# Mutational analysis of a minibinder against UPF0301 protein SU32_09705

The target was the UPF0301 protein SU32_09705 from Hyphomicrobiales.

Target sequence: MSIYGVDTLVNDKDVESGQFEGKFLLAMPTLETSLFDRSIIYICAHSHDGAMGFQVNKSSDMTIKELIGKTDIAQDTRFVAKNSAAVSNFVRNGGPVDEHRGFVLHSGDYHSDTTIPISENVYLTSNIEILRSIMNGTGPSRVVVSLGYAGWGPGQLEQEVADNAWLTLDADPEVIFDQRHEGKYERMLVAMGITPAHFIAEAGSA

Starting binder sequence: SRLEEQVRLLSKLDRLRKKMKFPDFKKYAIRKLKEYPDDLGDLVKKAEKIDDPKEFAKALRKKMARTFWKTLQQ

Structure prediction before any mutation:
């Protein structure tokens, strides 16, 4: 009854809780001086209590192999060093929250009792045993290993989108799993029809 | 923890939905979700009204991701 003569079925101007689950956030130039400068963030959870997600284009200097070397799994590496090219890929910086905690975004050909299906094609596992599977060559066929995550408090993401801090778009799993982390932001802009040099040059106009 | 138990339940339900006919799965899933009325009651209300298997699965996935995130905030 509250819809009598006021709202339409497609009120896209209003930002709602949960709206951004499974989407990318693309940092606008107004974020140039922040930790999220030129970030692409994959949103995994969004409700009125806040949101969480992972940067998919920021890398650390550490390989997955080096990360494994810092864990108890390294104690059981007697004959597994040759099993996966994936361990040579760089660990991603997922965001500033819990920067020492590991998370793996991956394809659906791996499951554990704590594996979280985010979408039909993207899964999340934080149990360290997935790293053993990756090393042994029995892990998921596509992986992104991250440290930390990005978090938003109640209403914060909605306000930042309303303030034009983020462009939002449907998340293509191919972008998530593309190991070429460098230049991913610019490739995304080009795919959207945006000239990167022009976009970046307008950072100070806000 | 209670939140971790809920994540494990939701993960189990996600795996079972591919192994059962949807009407039977829905009945089973709703019964299990009702075991946590304070935390999962809102999901139960939504899920009872969902007749499409893909939308039912999506509702479970969303709750699972949100519940998992709450375990990180403890």
């Amino acid at each position: 009854m509250s819809i009598y003569g006021v709202d339409t079925l497609v009120n896209d101007k209003d930002v709602e809780s949960g709206q951004f689950e499974g989407k990318f956030l693309l940092a606008m130039p107004t974020l140039e001086t922040s930790l999220f400068d030129r970030s692409i963030i994959y949103i995994c959870a969004h409700s009125h209590d806040g949101a969480m997600g992972f940067q998919v284009n920021k890398s650390s200097d550490m390989t997955i192999k080096e990360l494994i070397g810092k864990t108890d799994i390294a104690q059981d590496t007697r004959f597994v060093a040759k099993n996966s090219a994936a361990v040579s890929n760089f660990v991603r910086n997922g965001g500033p929250v819990d920067e020492h905690r590991g998370f793996v975004l991956h394809s659906g050909d791996y499951h554990s009792d704590t594996t979280i299906p985010i979408s039909e094609n993207v899964y999340l596992t934080s149990n360290i045993e997935i790293l053993r599977s990756i090393m042994n060559g029995t892990g998921p066929s596509r992986v992104v290993v991250s440290l930390g995550y990005a978090g938003w408090g109640p209403g914060q993401l909605e306000q930042e989108v309303a303030d034009n801090a983020w462009l939002t778009l449907d998340a293509d799993p191919e972008v998530i799993f593309d190991q070429r982390h460098e230049g991913k932001y610019e490739r995304m802009l080009v795919a959207m029809g945006i000239t990167p040099a022009h976009f970046i040059a307008e950072a100070g106009s806000a | 923890s209670r939140l971790e138990e809920q994540v494990r339940l939701l993960s189990k339900l996600d795996r079972l939905r591919k192994k059962m006919k949807f009407p039977d799965f829905k009945k089973y899933a709703i019964r299990k979700l009702k075991e946590y009325p304070d935390d999962l009651g809102d999901l139960v209300k939504k899920a009872e009204k969902i007749d499409d298997p893909k939308e039912f699965a999506k509702a479970l996935r969303k709750k699972m991701a949100r519940t998992f995130w709450k375990t990180l905030q403890q």

All binding outcomes were computed from predicted structures, and nothing was measured.

1. The first mutant carried lysine in place of the binder's Arg31, aspartate in place of Glu55, leucine in place of Phe68 and phenylalanine in place of Trp69. Only the latter two, in helix 4, had steadily touched the target, Phe68 at its Phe103, Ile116 and Leu124, and Trp69 along Asp49 to Met52. Relative to the start, predicted affinity was lowered, and the mutations were discarded. The new side chains no longer reached target Phe103 and Asp49, respectively, although no single mutation could be blamed.

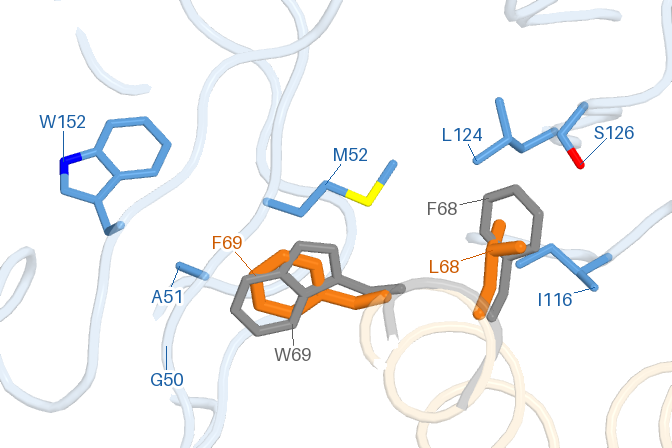
Leucine in place of Phe68 and phenylalanine in place of Trp69 near target Met52, Ile116 and Leu124, with old side chains gray, new ones orange and target residues blue. Dashes in these pictures mark polar contacts in a single prediction; a bond that most other predictions lack is treated as absent in the text.

2. The second mutant had methionine in place of Trp69, whose rings had lain along target Asp49 to Met52. It was predicted to bind better and became the running best. Met69 kept those partners and added target Ala45, while binder Phe68 and Leu72 reached target Met52, and binder Lys70 formed a salt bridge with target Asp49. A hydrophobic residue smaller than tryptophan probably let the helix settle more closely.

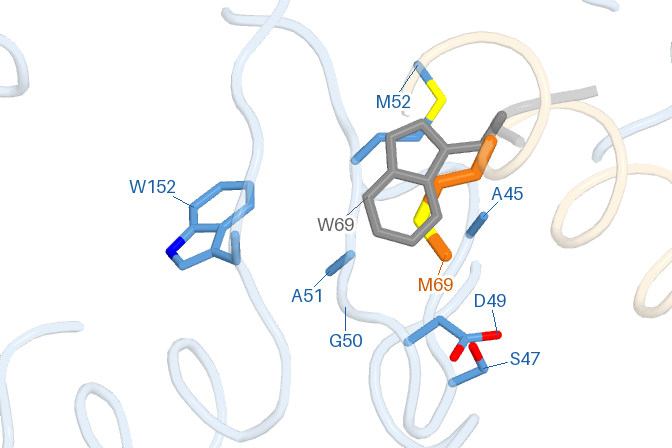
Methionine in place of Trp69, beside target Ala45 and Asp49 to Met52.

3. Glycine was next put in place of Met64, a helix 4 residue that had rested on target Ile116 and Pro117. According to the model, this likely enhanced binding, and the mutation was carried forward. Gly64 only grazed target Ile116, which now also met Val7 of binder helix 1. Since glycine usually destabilizes helices, the gain suggested that methionine had crowded this target strand.

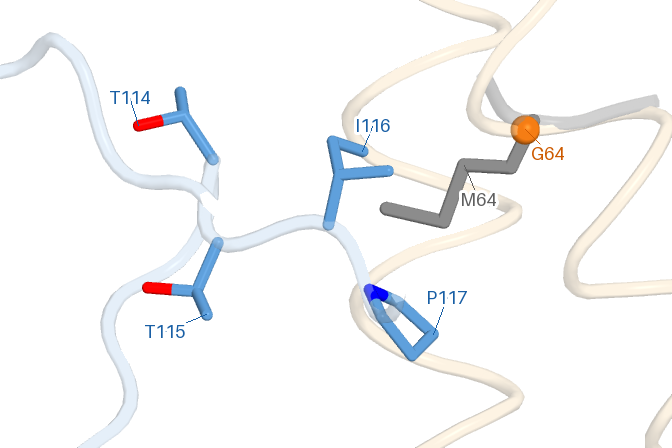
Glycine in place of Met64, opposite target Thr114 to Pro117.

4. Leucine in place of Phe68, now on its own, removed the ring that had met target Phe103, Ile116 and Leu124. Binding was expected to persist unchanged, and the running best stood. Of those target residues, leucine retained only Leu124, but binder Arg61 gained target Ile118 and binder Leu72 regained target Met52. These contacts may have compensated for the smaller side chain.

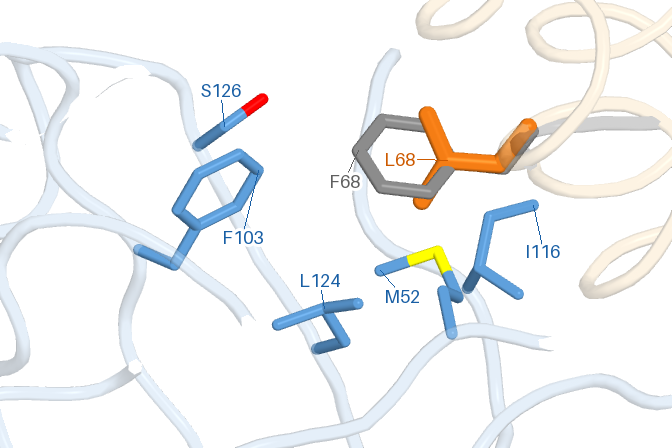
Leucine in place of Phe68, near target Phe103, Ile116 and Leu124.

5. This mutant combined phenylalanine in place of Leu10 and lysine in place of Arg15 (helix 1), glycine in place of Lys21 (a loop) and glutamate in place of Lys45 (helix 3). Only Arg15 had consistently engaged the target, lying against His111 and hydrogen bonding to the Ser112 backbone. Computed affinity was raised, and all four mutations entered the running best. Lys15 kept only the His111 contact. Binder Asp14 gained a hydrogen bond to target Tyr123 and binder Phe68 reached target Ser126, while binder Val7 left target Ile116. The helices may have shifted subtly, but the contacts did not reveal which mutation helped.

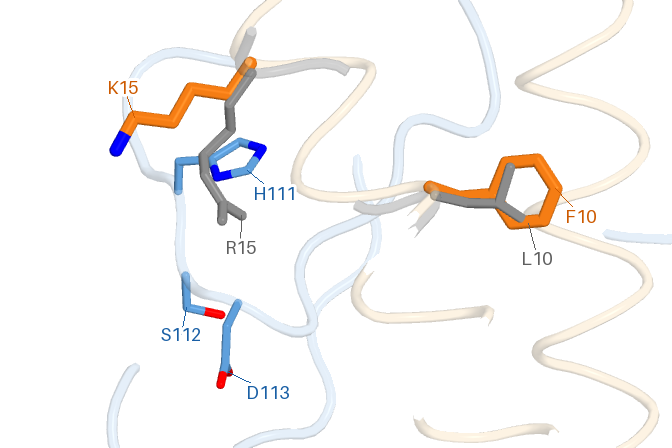
Lysine in place of Arg15 and phenylalanine in place of Leu10, with target His111 to Asp113.

6. Leucine in place of Gln6, lysine in place of Glu45, glutamate in place of Lys54 and alanine in place of Gly64 were introduced together. The first two positions had lacked steady target contacts, while Lys54 had brushed target Glu120 and Gly64 target Ile116. The mutant was predicted to bind about equally well and was not retained. Ala64 nestled against target Ile116 and binder Lys18 hydrogen bonded to the target's Gly108 backbone, but Glu54 brought a like charge near target Glu120. Gains and repulsion may have cancelled, or each may have mattered little.

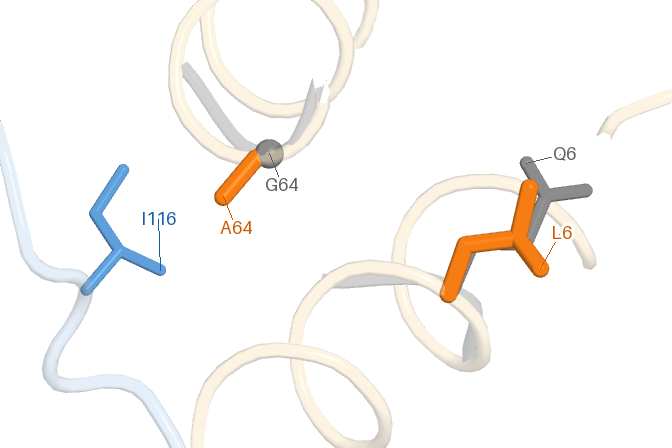
Alanine in place of Gly64 and leucine in place of Gln6, with target Ile116.

7. Isoleucine was put in place of Lys62, which had leaned from helix 4 onto target Glu21. The model indicated no likely effect on binding, so lysine stayed. Ile62 scarcely reached the glutamate, and the hydrogen bond between binder Asp14 and target Tyr123 disappeared. Neither interaction therefore seemed essential.

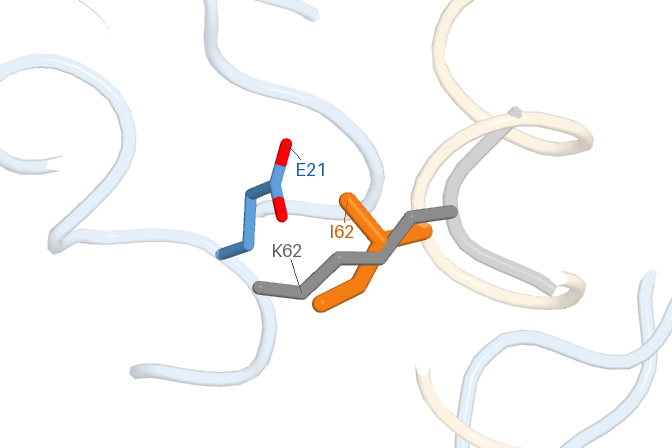
Isoleucine in place of Lys62, beside target Glu21.

8. Proline in place of Arg61 altered a helix 4 position that had lain against target Pro117 and Ser119. Binding was expected to weaken greatly, and the mutation was dropped. The mutant could not be placed reliably on the target, so no new contacts could be assigned. Proline lacks a backbone amide hydrogen and probably disrupted the helix, besides removing the arginine's packing.

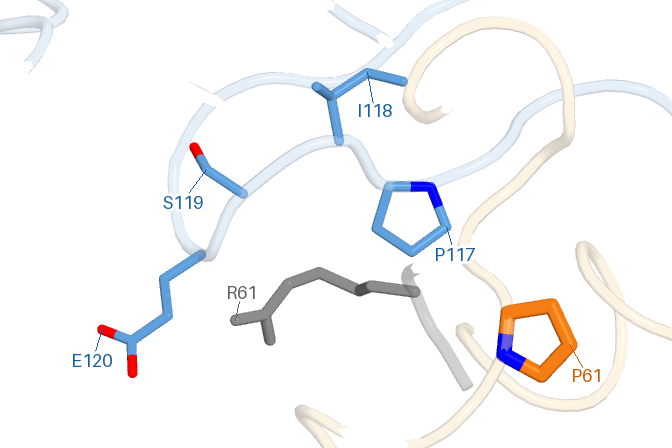
Proline in place of Arg61, laid onto the earlier design's pose near target Pro117 to Glu120.

9. The next mutant had glutamine in place of Arg61, methionine in place of Phe68, glutamate in place of Met69 and alanine in place of Leu72. On the target, these had respectively touched Pro117 and Ser119, the patch around Leu124, the region around Met52, and Phe103 and Tyr149. Predicted affinity fell far below that of the running best, which was kept. No dependable binding arrangement emerged. Setting a charge beside target Asp49 while reducing hydrophobic bulk plausibly undermined the interface, although the individual effects could not be separated.

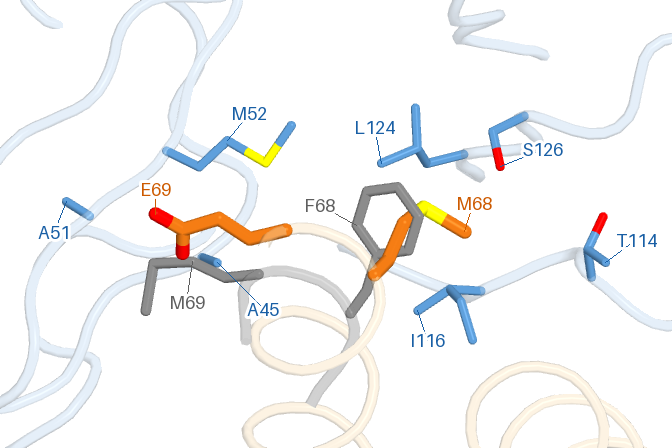
Glutamate in place of Met69 and methionine in place of Phe68, with target Ala45, Met52 and Leu124.

10. Phenylalanine was put in place of Ala65, whose methyl group had pointed from helix 4 onto target Ala45. This mutant was predicted to bind far worse and was rejected. The ring touched target Cys44, Ala45, Met52, Ile116, Ile118 and Leu124, yet binder Arg66 lost target Ser47, and binder Met69 lost target Asp49 and Gly50. Despite its added contacts, the ring probably wedged the helix away from that target loop.

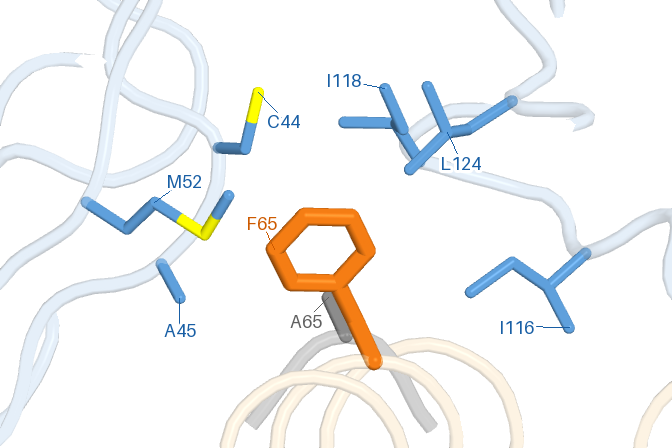
Phenylalanine in place of Ala65, among target Ala45, Met52, Ile116 and Leu124.

11. Threonine in place of Arg66 removed a helix 4 side chain that had formed a salt bridge with the target's Glu21, hydrogen bonded to its His46 backbone and touched its Ser47. By the model's estimate, binding was likely unaffected, and arginine was retained. Thr66 kept only the serine contact, and binder Met69 and Gln73 lost target Asp49. Binder Lys62, however, took over the salt bridge to target Glu21, perhaps offsetting these losses.

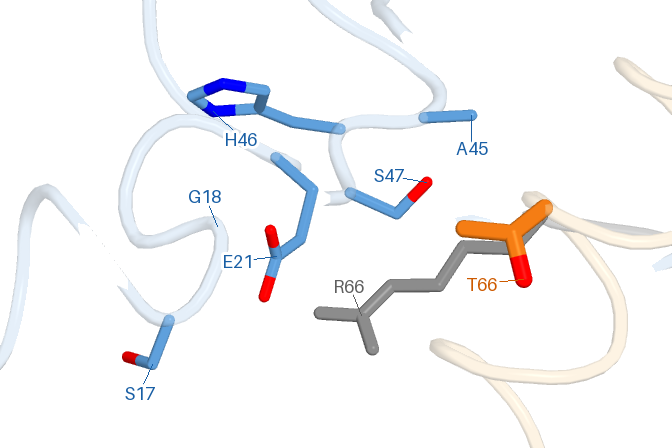
Threonine in place of Arg66, near target Glu21, His46 and Ser47.

12. Tyrosine was put in place of Gly64, which had only skimmed target Ile116. Association with the target was expected to weaken sharply, so glycine stayed. Tyr64 covered the target's Ile116 and Pro117 and hydrogen bonded to its Thr115 backbone, but binder Ser11 lost its bonds to the backbone of target Ser112 and Thr115. As with methionine, bulk here seemed to hinder the seating of helix 1.

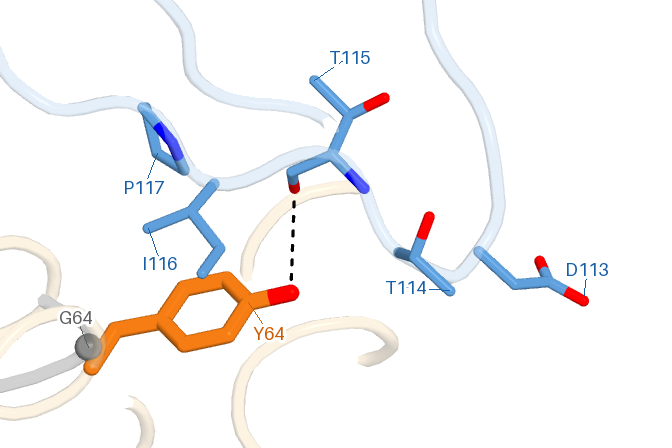
Tyrosine in place of Gly64, against target Thr115, Ile116 and Pro117.

13. Phenylalanine in place of Met69 changed the residue spanning target Ala45 and Asp49 to Met52. Modelled affinity was neither raised nor lowered, and methionine was kept. The ring held all those target partners except Asp49, which also lost its bonds to binder Lys70 and Gln73. The site apparently accepted either hydrophobic side chain. Both interface mutations of the first mutant had thus been tolerated singly in later backgrounds, leaving its decline unexplained.

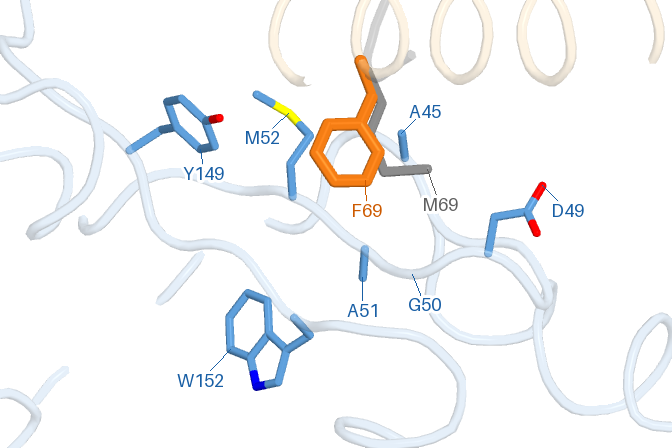
Phenylalanine in place of Met69, beside target Ala45 and Asp49 to Met52.

14. Alanine was then put in place of Arg66, the partner of target Glu21, His46 and Ser47. The mutant was predicted to bind much as the running best did and was not adopted. Ala66 made only glancing contact with target Ala45 and Ser47, while binder Lys62 reached target Gly18 and binder Phe68 met target Met52. Together with the threonine result, this implied that the arginine's polar bonds contributed little overall, perhaps because water competed for them.

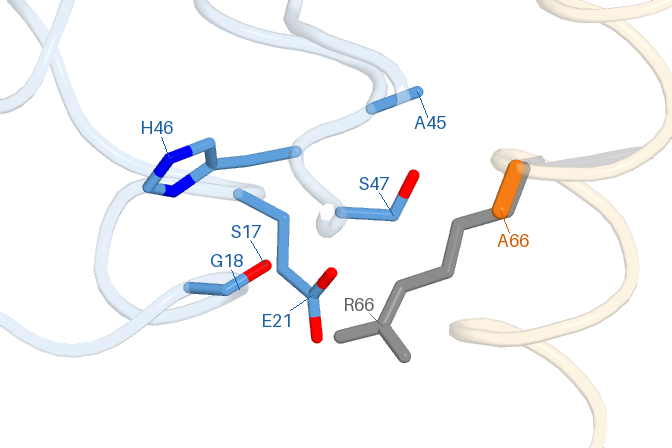
Alanine in place of Arg66, near target Glu21 and Ala45 to Ser47.

15. Arginine in place of Lys70 conserved the charge of a helix 4 residue that had formed a salt bridge with target Asp49. The model suggested no effect on binding, and lysine remained. Arg70 hardly touched the aspartate, so this salt bridge also appeared dispensable.

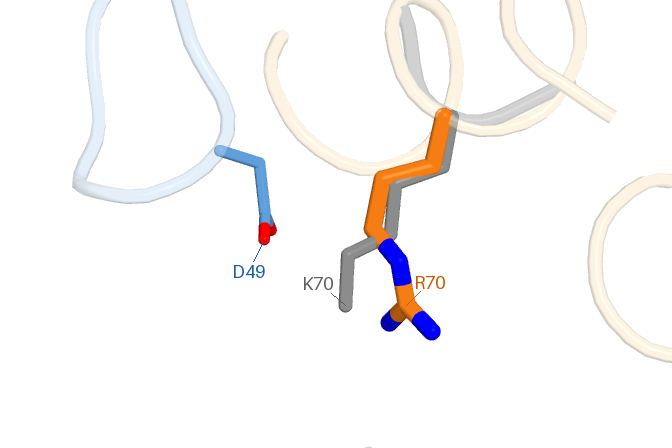
Arginine in place of Lys70, beside target Asp49.

16. Tyrosine in place of Phe68 added a hydroxyl to the ring that had sat against target Phe103, Ile116, Leu124 and Ser126. Binding strength was expected to hold steady, and the running best was unchanged. Tyr68 preserved the hydrophobic contacts and hydrogen bonded to target Ser126. That bond may only have repaid the cost of removing the hydroxyl from water.

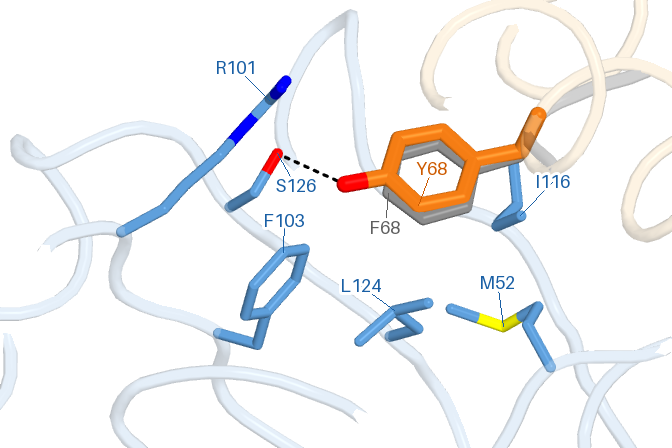
Tyrosine in place of Phe68, among target Phe103, Ile116, Leu124 and Ser126.

17. This mutant joined lysine in place of Arg61, leucine in place of Lys62, proline in place of Arg66 and leucine in place of Phe68. Their former target partners had included, in order, Pro117, Glu21, His46 and Phe103. Predicted affinity was greatly lowered, and the mutations were discarded. The model found no trustworthy placement for the binder. Because other substitutions at positions 62 and 66, and leucine at 68, had been tolerated, distortion of helix 4 by proline was a plausible cause, although the loss of Arg61 or a combined effect could not be excluded.

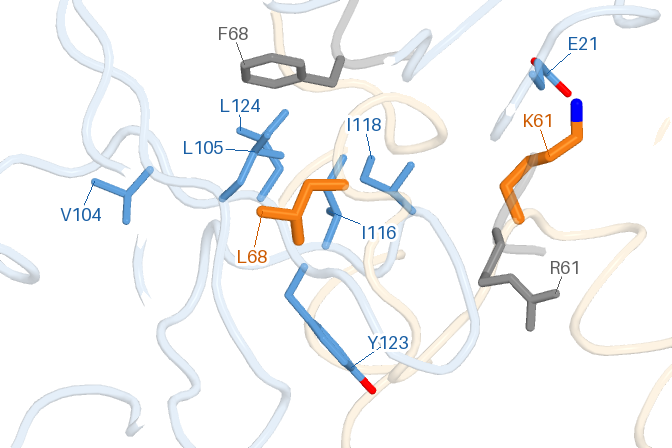
Leucine in place of Phe68 and lysine in place of Arg61, laid onto the earlier design's pose near target Ile116, Ile118 and Leu124.

The best design overall was the fifth mutant, which had a confidently modelled interface and was predicted to bind far better than the start. It differed from the starting binder by carrying Phe10, Lys15, Gly21, Glu45, Gly64 and Met69.

Final binder sequence: SRLEEQVRLFSKLDKLRKKMGFPDFKKYAIRKLKEYPDDLGDLVEKAEKIDDPKEFAKALRKKGARTFMKTLQQ

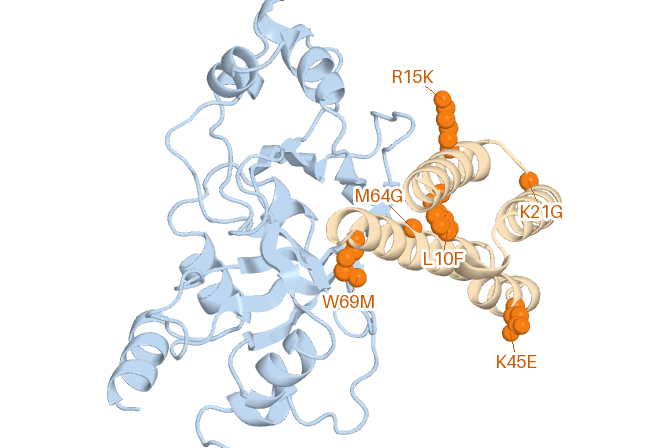
The whole final complex, with the target pale blue, the binder pale orange and side chains that differ from the start as orange spheres.

The predictions favored a binder whose helix 4 laid hydrophobic side chains across the target's strands. Position 68 accepted phenylalanine, tyrosine or, in one background, leucine near target Leu124. Position 69 suited methionine or phenylalanine against target Ala45 and Met52, with tryptophan less favorable than methionine. Binder Leu72 covered target Phe103 and Tyr149, and binder Arg61 lay on target Pro117 and Ser119, although neither side chain's contribution was cleanly isolated. Helix 1 added polar contacts, notably from Ser11 to the target backbone at Ser112 and Thr115.

The predictions equally favored small residues where the binder approached closely: glycine, or possibly alanine, at position 64 and alanine at 65. The charged side chains at binder positions 62, 66 and 70 were individually replaceable. The changes to avoid were bulk at 64 or 65, even when it added contacts, proline within helix 4, and probably the combination of added charge and reduced bulk on that helix's hydrophobic face.